# Engineering an antibody Fv against D-alanine–poly(phosphoribitol) ligase subunit 2

The target is D-alanine–poly(phosphoribitol) ligase subunit 2 from a Clostridiaceae bacterium.

Target sequence: MYQLSEEQKNTLDELILEICEEEEVINNPDLDWFELDYMDSLSFVELIVDLSDAFDIVITPTEFEREEVSTLRKVEAIVCEKLAEKA

Starting Fv, numbered sequentially along its heavy (H:) and light (L:) chains: VH: QVQLVQSGAEVKKPGSSVKVSCKASGYDYTTLTIHWVRQAPGQGLEWIGWIHTGIAYEEYNEKFKGKATITADESTNTAYMELSSLRSEDTAVYYCARLFSRGTDDYWGQGTLVTVSS VL: DIQMTQSPSTLSASVGDRVTITCRSSQSFRKSNEKHKLEWYQQKPGKAPKLLIYKASKLESGVPARFSGSGSGTEFTLTISSLQPDDFATYYCFQASSDPFTFGQGTKVEVK

The two are predicted to dock like this:
């Protein structure tokens, strides 16, 4: 199973932190950022564009239900899955 | 710098439709998120929705679903808003705007007056 | 929907006056970061709105220092420390914390 390198994890965390502007989303990987209004539809689209560019992967907004992308752990798993598909 | 140039004023009859264009020019064409805002005569501002022009993905204020259709053409870096089944209450100035841009200033188009009159 | 209510709706003032406009939200935003989703706009007749303040208190580039913003939770304030002739306009607060994004109804600042 693909695991992010330290550099890749730092990149993921920095992009999410830039959008949410709340360190608790990084420190609590299961924190639902939609319920807390740290993330909305607009900022999530910005995040997936940033992630797609940074990791050279493709994530589209219609690919996932909101619940599937509501936490750091879930998004990290998606990025790992996309990176494994490239390998 | 980023400029948003909108199509000209329109006079329409009730029941017809109108399509307003918003052409972006500037440095980062594929990363633009364009918002649409309206202002009825003598009234305040009202948010309609947005589109990310690079991936052509849009979201609406629920109030405007069925009234407004927002689209984009990445190749010309132009966003569009079509208003259907026009009524006199739809008379307003319609703005496109780049809002909430990280590291850049907000930019507004000049506005497009849509007048619905019998 | 979060309603943004401005007060006053109309304000008569003279050049040199200190002007304070209040914007109150119907709900508190996020617990730790709600003020960064609040903006203030200035609009003159026939013109598009112009951003003055973002993240509740941050001054936009090129905006005169006499403008300031403050507040948190449910109450936010735009202050003009010494009103100038160029400041007679309508002012709007705007929230983007919750869908749909909403403007306040506006405050018209007019000459006394």
């Amino acid at each position: 199973m693909y695991q992010l390198s330290e550099e890749q994890k730092n990149t993921l965390d920095e992009l999410i932190l830039e959008i949410c502007e709340e360190e608790e989303v990084i420190n609590n990987p299961d924190l639902d950022w939609f319920e807390l209004d740290y993330m909305d539809s607009l900022s999530f689209v910005e995040l997936i564009v940033d992630l797609s560019d940074a990791f050279d992967i493709v994530i589209t907004p219609t690919e996932f239900e909101r619940e599937e992308v509501s936490t750091l752990r879930k998004v990290e798993a998606i990025v790992c899955e996309k990176l494994a598909e490239k390998a | 710098q980023v400029q948003l140039v909108q199509s000209g004023a329109e006079v329409k009859k009730p029941g017809s439709s109108v399509k307003v264009s918003c052409k972006a020019s500037g440095y980062d064409y594929t990363t633009l998120t364009i918002h649409w805002v309206r202002q009825a005569p003598g009234q305040g501002l009202e948010w309609i929705g947005w589109i990310h022009t690079g991936i052509a993905y849009e979201e609406y204020n629920e109030k405007f679903k069925g009234k407004a259709t927002i689209t984009a053409d990445e190749s010309t870096n132009t966003a569009y808003m079509e208003l259907s089944s026009l009524r006199s209450e739809d008379t307003a100035v319609y703005y496109c705007a780049r809002l909430f841009s990280r590291g850049t200033d907000d930019y507004w188009g000049q506005g497009t007056l849509v007048t619905v009159s019998s | 929907d979060i309603q943004m209510t401005q007060s006053p709706s109309t304000l008569s003032a003279s050049v040199g006056d200190r002007v304070t406009i209040t914007c109150r939200s119907s709900q508190s935003f996020r617990k730790s970061n709600e003020k960064h989703k609040l903006e203030w706009y200035q609009q003159k007749p026939g013109k598009a709105p112009k951003l003055l303040i973002y993240k509740a208190s941050k001054l936009e580039s090129g905006v005169p220092a006499r403008f300031s913003g403050s507040g948190s939770g449910t109450e936010f304030t735009l202050t003009i420390s010494s009103l100038q002739p160029d400041d007679f306009a309508t002012y709007y607060c705007f929230q983007a914390s919750s869908d749909p994004f909403t403007f306040g109804q506006g405050t018209k600042v007019e000459v006394k």

All structures and binding outcomes here are predictions, with no measurements behind them.

## Mutant 1

The starting Fv, our first reference, has no reliable pose from which to read contacts. It receives H:T33→A in CDR-H1, with L:S32→L and L:N33→D in CDR-L1. Predicted binding is weaker than that of the reference. The mutant cannot be placed reliably either, so contacts offer no explanation.

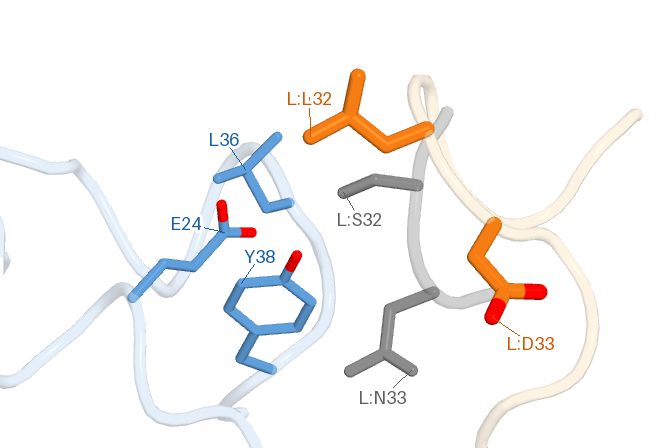
L:S32→L and L:N33→D near target E24, L36 and Y38, with the reference laid onto the mutant's pose, old side chains gray, new ones orange and target residues blue. Dashes in these pictures mark polar contacts in a single prediction; some don't hold up in repeat predictions, and the text doesn't count them.

## Mutant 2

H:Y57→P in CDR-H2 accompanies L:N33→S and, in CDR-L3, L:S97→T. The modelled grip on the target is looser than before. The pose remains uncertain, leaving the cause unknown.

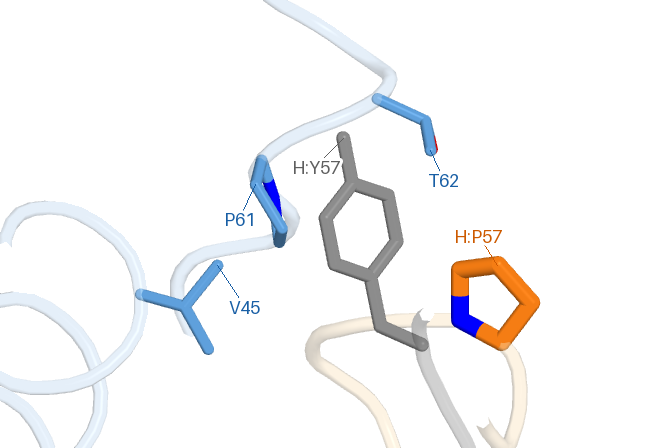
H:Y57→P with target V45, P61 and T62.

## Mutant 3

H:H35→V and H:W50→V replace aromatic rings in CDR-H1 and CDR-H2 with small branched side chains. The result is a looser predicted binder. Lost packing surface may be responsible, but there is no dependable pose to confirm it.

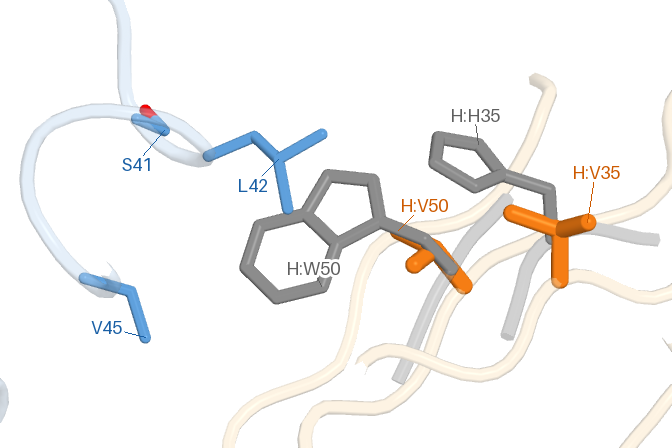
H:W50→V and H:H35→V with target S41, L42 and V45.

## Mutant 4

H:I55→P and H:E59→L constrain the CDR-H2 backbone and remove a charge. This pair is computed to underperform the reference. Its placement is again too doubtful to show why.

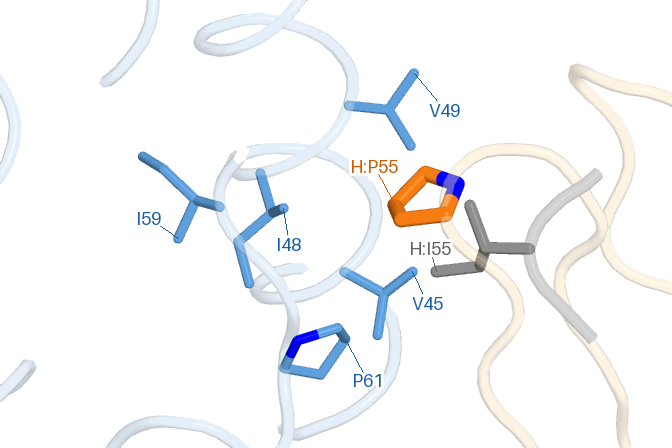
H:I55→P with target V45, I48, V49, I59 and P61.

## Mutant 5

H:G54→R adds a long, positive side chain to CDR-H2, while H:I55→V trims its neighbour. In short, the prediction is far better.

A credible pose now emerges. H:R54 lies against target V49 and forms a salt bridge with target D53, while H:V55 rests on target P61. Arginine plausibly suits this spot because its hydrocarbon stem can cover a nonpolar residue as its tip reaches an acid, although the two substitutions cannot be credited separately. Mutant 5 becomes the reference.

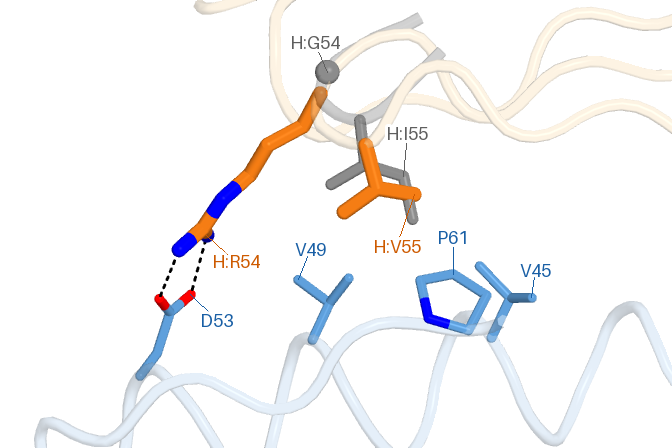
H:G54→R and H:I55→V with target V45, V49, D53 and P61.

## Mutant 6

H:R54→W replaces the arginine contacting target V49 and D53, and L:S97→F enlarges a serine that grazes target D40. Expected binding is far inferior to the reference's. The pose becomes uncertain again. Tryptophan cannot form the salt bridge, and either new ring might crowd the interface.

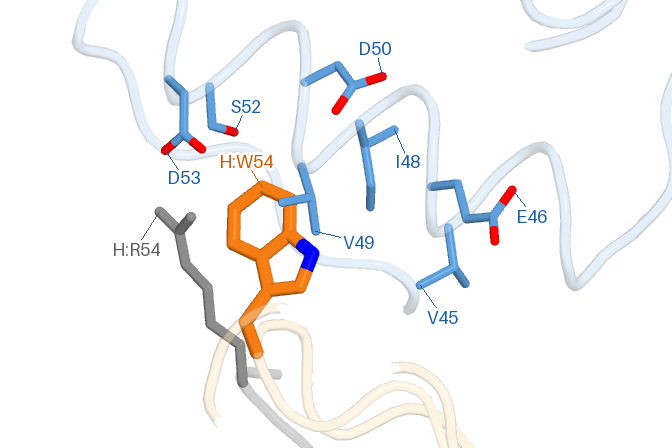
H:R54→W, laid onto the reference pose, near target V49, D50 and D53.

## Mutant 7

L:R30→K, L:S32→N and L:N33→A all alter CDR-L1. In the reference, L:R30 lies along target L36 and D37 and pairs with the latter's charge, L:S32 hydrogen-bonds to target Y38, and L:N33 brushes target E22 and Y38. Predicted binding is about on par with the reference.

L:K30 hydrogen-bonds to the backbone of target E35 and contacts D37, L:N32 leans on target Y38, and L:A33 just reaches target D37. Lysine may serve because it keeps a long, positive side chain near these acids. Mutant 5 remains the reference.

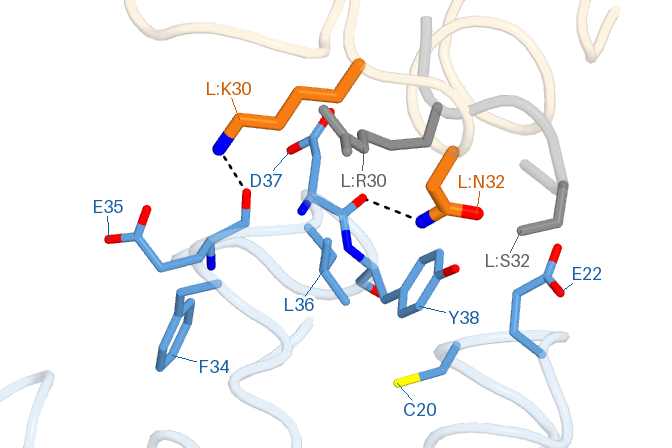
L:R30→K and L:S32→N near target E35, L36, D37 and Y38.

## Mutant 8

H:V55→A shortens the residue on target P61, and L:R30→N replaces the arginine at target L36 and D37. The computed grip loosens. H:A55 only skims target V45 and P61, and L:N30 scarcely reaches target L36. Reduced packing and the missing salt bridge are both plausible causes.

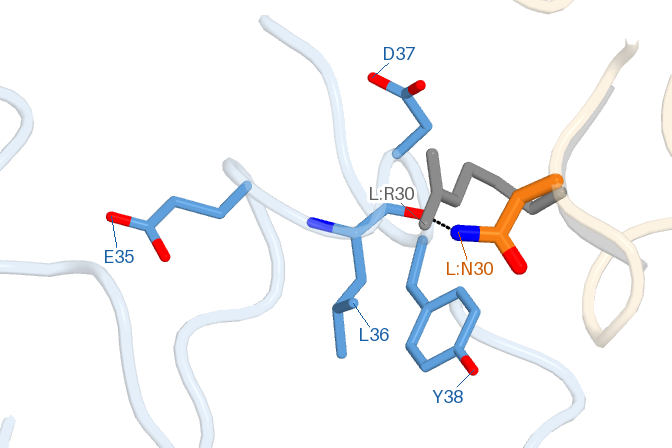
L:R30→N with target E35, L36, D37 and Y38.

## Mutant 9

H:R102→F replaces a CDR-H3 arginine that rests on target E18 and I19 and forms a salt bridge with D50. L:S32→H and L:N33→H change the pair beside target Y38. This is a far looser binder in the prediction, with no trustworthy pose. Placing an uncharged ring among helical acids may contribute, as may the histidines.

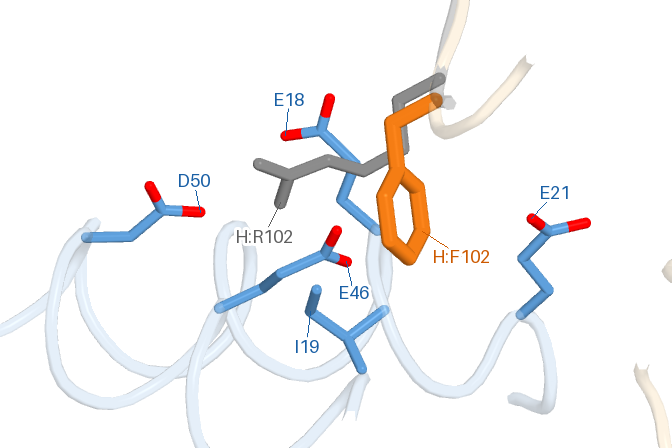
H:R102→F, laid onto the reference pose, near target E18, I19 and D50.

## Mutant 10

H:H52→I replaces a ring lying on target V45 and V49, while L:R30→Y removes the charged partner of target D37. The pair is predicted to fall far short of the reference. No reliable pose remains to explain this, though a branched side chain may fit the helix poorly and tyrosine cannot supply the charge.

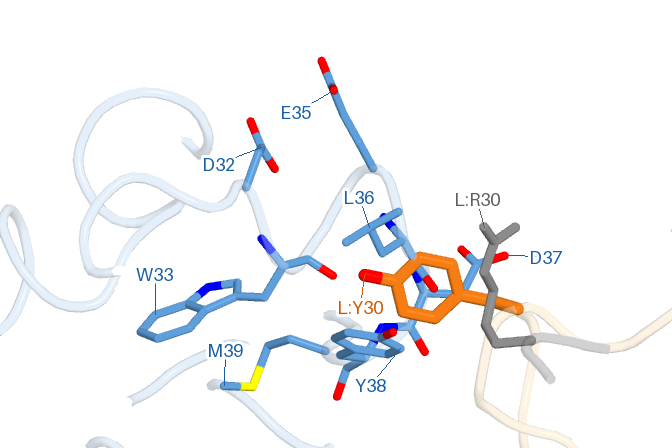
L:R30→Y, laid onto the reference pose, near target E35, L36, D37 and Y38.

## Mutant 11

H:R54→K exchanges the basic residue at target V49 and D53, and L:A96→F enlarges a residue at the edge of target D40. In a word, the prediction is worse.

H:K54 keeps the salt bridge but loses the packing against target V49, and L:F96 still only grazes target D40. Elsewhere, H:F100 gains contact with target L42 and L:S97 hydrogen-bonds to target D37. Charge alone may be insufficient at H:54, although the added phenylalanine could also be responsible.

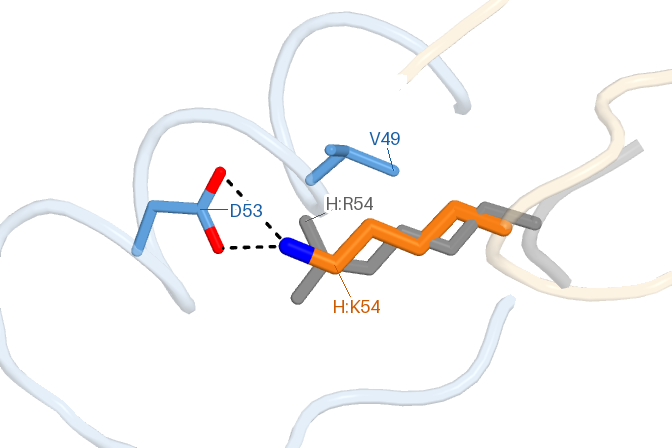
H:R54→K with target V49 and D53.

## Mutant 12

H:D105→G in CDR-H3 and L:H36→K in CDR-L1 replace residues without persistent target contacts, while L:S97→G removes a marginal contact with target D40. Expected binding is superior to the reference's.

L:K36 forms a salt bridge with target E22 and hydrogen-bonds to the backbone of C20. Nearby, L:S32 now packs against target Y38 and L:N33 bonds to the backbone of target D37. Neither glycine engages the target steadily. Lysine's reach toward an acidic loop is the most visible explanation, but removing a negative charge from the binder may also help. Mutant 12 becomes the reference.

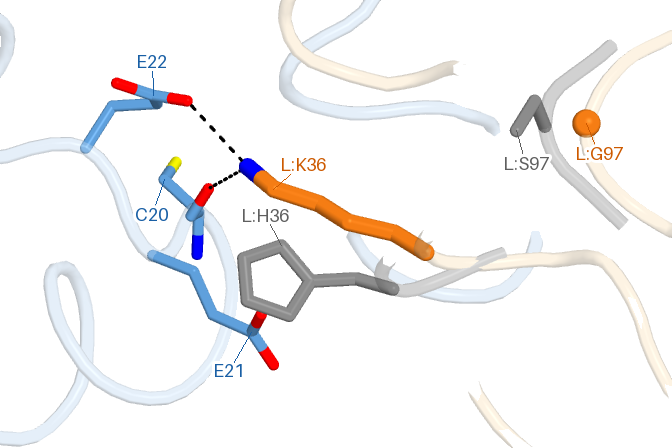
L:H36→K and L:S97→G with target C20, E21 and E22.

## Mutant 13

H:T33→H enlarges a residue against target L42, H:R102→Y replaces the partner of target E18 and D50, and L:S32→H alters the contact with target Y38. Predicted binding is far weaker than that of the reference, and the complex cannot be modelled with confidence. As in mutant 9, an aromatic at H:102 comes with histidine at L:32, so either could be the shared liability.

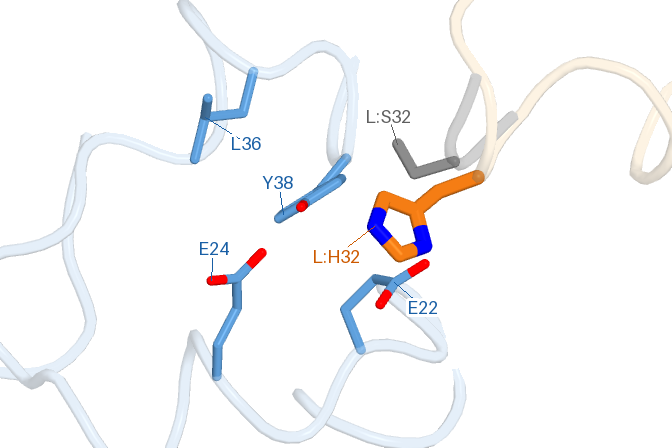
L:S32→H, laid onto the reference pose, with target E22, E24, L36 and Y38.

## Mutant 14

H:E59→R reverses the charge of a residue hydrogen-bonded to target S41. L:R30→Y replaces an arginine that bonds to the backbone of target E35 and L36 and pairs with D37. The modelled grip is looser than before.

H:R59 and L:Y30 make only glancing contact with target S41 and D37, respectively. H:R102, L:S32 and L:N33 also lose contacts. L:K31 gains a backbone bond to target E35, and L:K35 engages target I19 and E21, but these apparently do not compensate.

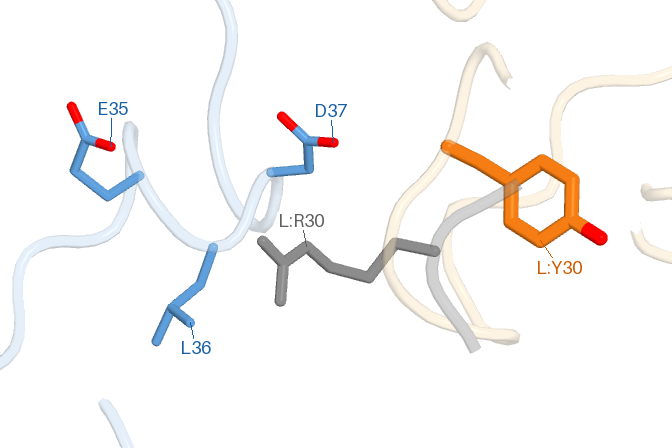
L:R30→Y with target E35, L36 and D37.

## Mutant 15

H:Y57→H shrinks the ring covering target V45, P61 and T62. H:R102→G and L:R30→S remove the arginines paired with target D50 and D37. The result is a much looser predicted binder.

H:H57 retains target V45 and P61 but not T62, H:G102 makes no lasting contact, and L:S30 hardly reaches target D37. H:W50 and L:N33 each lose a contact too. Although L:K31 engages target D37 and L:K37 pairs with target D40, losing both arginines probably outweighs these gains.

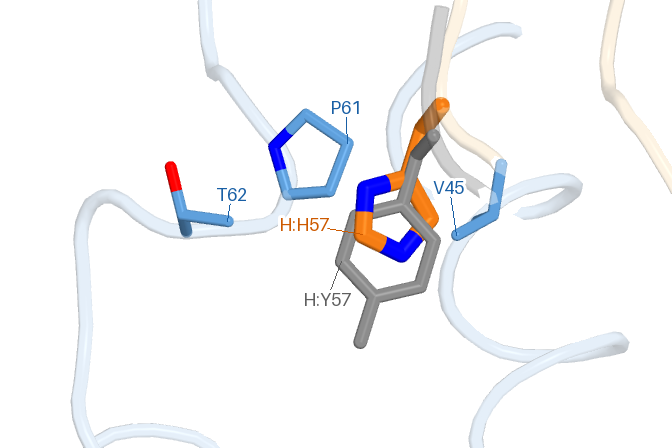
H:Y57→H with target V45, P61 and T62.

## Mutant 16

H:H35→N changes a residue that brushes target L42. L:S32→I and L:N33→R replace the residues contacting target Y38 and the D37 backbone. The set is computed to underperform the reference by a wide margin.

H:N35 and L:I32 lack steady contacts. L:R33 lies against target E22 and Y38 and forms salt bridges with E22 and E24, but L:R30 loses its packing on target L36 and its bridge to D37. The new charge pairs may thus come at the cost of the loop's existing fit.

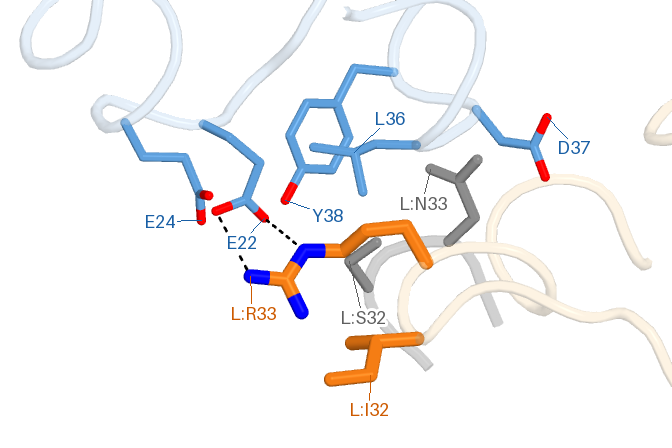
L:N33→R and L:S32→I near target E22, E24, D37 and Y38.

## Mutant 17

H:W50→T removes a broad ring spanning target S41, L42 and V45. L:R30→N and L:S32→T alter the residues facing target E35 through Y38. Put briefly, the prediction is far worse.

H:T50 and L:N30 disengage, and the pose shifts. L:T32 contacts target Y38 and the D37 backbone, H:R54 leaves target V49 and gains S52 and D56, and H:E59 and L:N33 lose their hydrogen bonds. The tryptophan may help seat the Fv on the helix, which would also fit mutant 3.

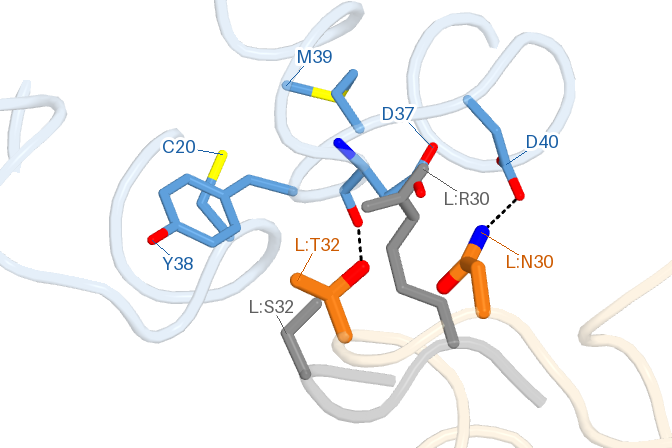
L:S32→T and L:R30→N near target D37, Y38 and D40, with the reference laid onto the mutant's pose.

## Mutant 18

L:E34→G and L:S98→N replace residues with no steady target contact, while L:F101→Y adds a hydroxyl to a CDR-L3 ring resting on target L42. Expected binding surpasses that of the reference.

L:Y101 keeps that packing and adds a hydrogen bond to target D40, while L:G34 and L:N98 remain unengaged. L:S32 trades target Y38 for a hydrogen bond to E22, against which L:K36 now also packs. The hydroxyl plausibly helps, as may the removal of an acid from CDR-L1. All three substitutions are kept.

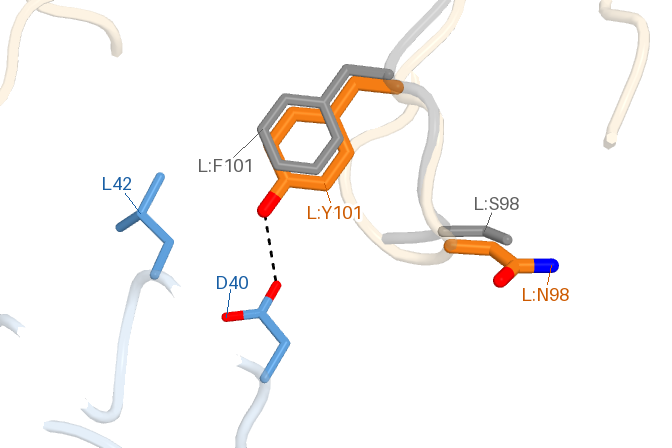
L:F101→Y and L:S98→N with target D40 and L42.

## The resulting design

Mutant 18 is the best design overall, with a confidently modelled interface and far better predicted binding than the start. It carries H:G54→R, H:I55→V, H:D105→G, L:E34→G, L:H36→K, L:S97→G, L:S98→N and L:F101→Y.

Final sequence: VH: QVQLVQSGAEVKKPGSSVKVSCKASGYDYTTLTIHWVRQAPGQGLEWIGWIHTRVAYEEYNEKFKGKATITADESTNTAYMELSSLRSEDTAVYYCARLFSRGTGDYWGQGTLVTVSS VL: DIQMTQSPSTLSASVGDRVTITCRSSQSFRKSNGKKKLEWYQQKPGKAPKLLIYKASKLESGVPARFSGSGSGTEFTLTISSLQPDDFATYYCFQAGNDPYTFGQGTKVEVK

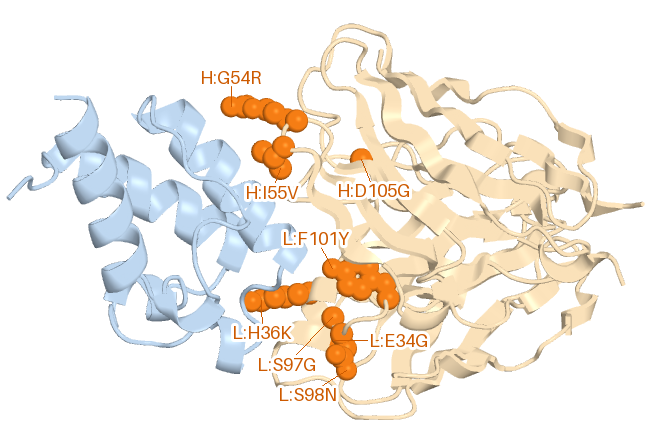
The final complex, with the target pale blue, the binder pale orange and side chains that differ from the start as orange spheres.

## What this target wants from a binder

The predictions favor close packing on the target's nonpolar patch, largely by rings. H:W50, H:H52, H:V55 and H:Y57 together cover target L42, V45, V49 and P61. Side chains that both pack and hydrogen-bond suit its border: H:T33 and L:Y101 touch target L42 while bonding to E46 and D40, respectively. H:E59 and H:S101 add hydrogen bonds to target S41 and E46.

Around this patch, the predictions favor long, positive side chains. H:R54, H:R102, L:R30, L:K36 and L:K55 pair with target D53, D50, D37, E22 and E21, respectively, and lysine appears tolerable at L:30. The small polar residues L:S32 and L:N33 bond to the target's loops, and the unengaged acids H:D105 and L:E34 appear dispensable.

Because every mutant combines substitutions, lessons about single positions remain inferences. Within that limit, the predictions argue against uncharged residues at H:54, H:102 or L:30, against shrinking or removing the CDR-H2 rings, and against bulky residues at L:32. They also disfavor adding salt bridges at the expense of established contacts.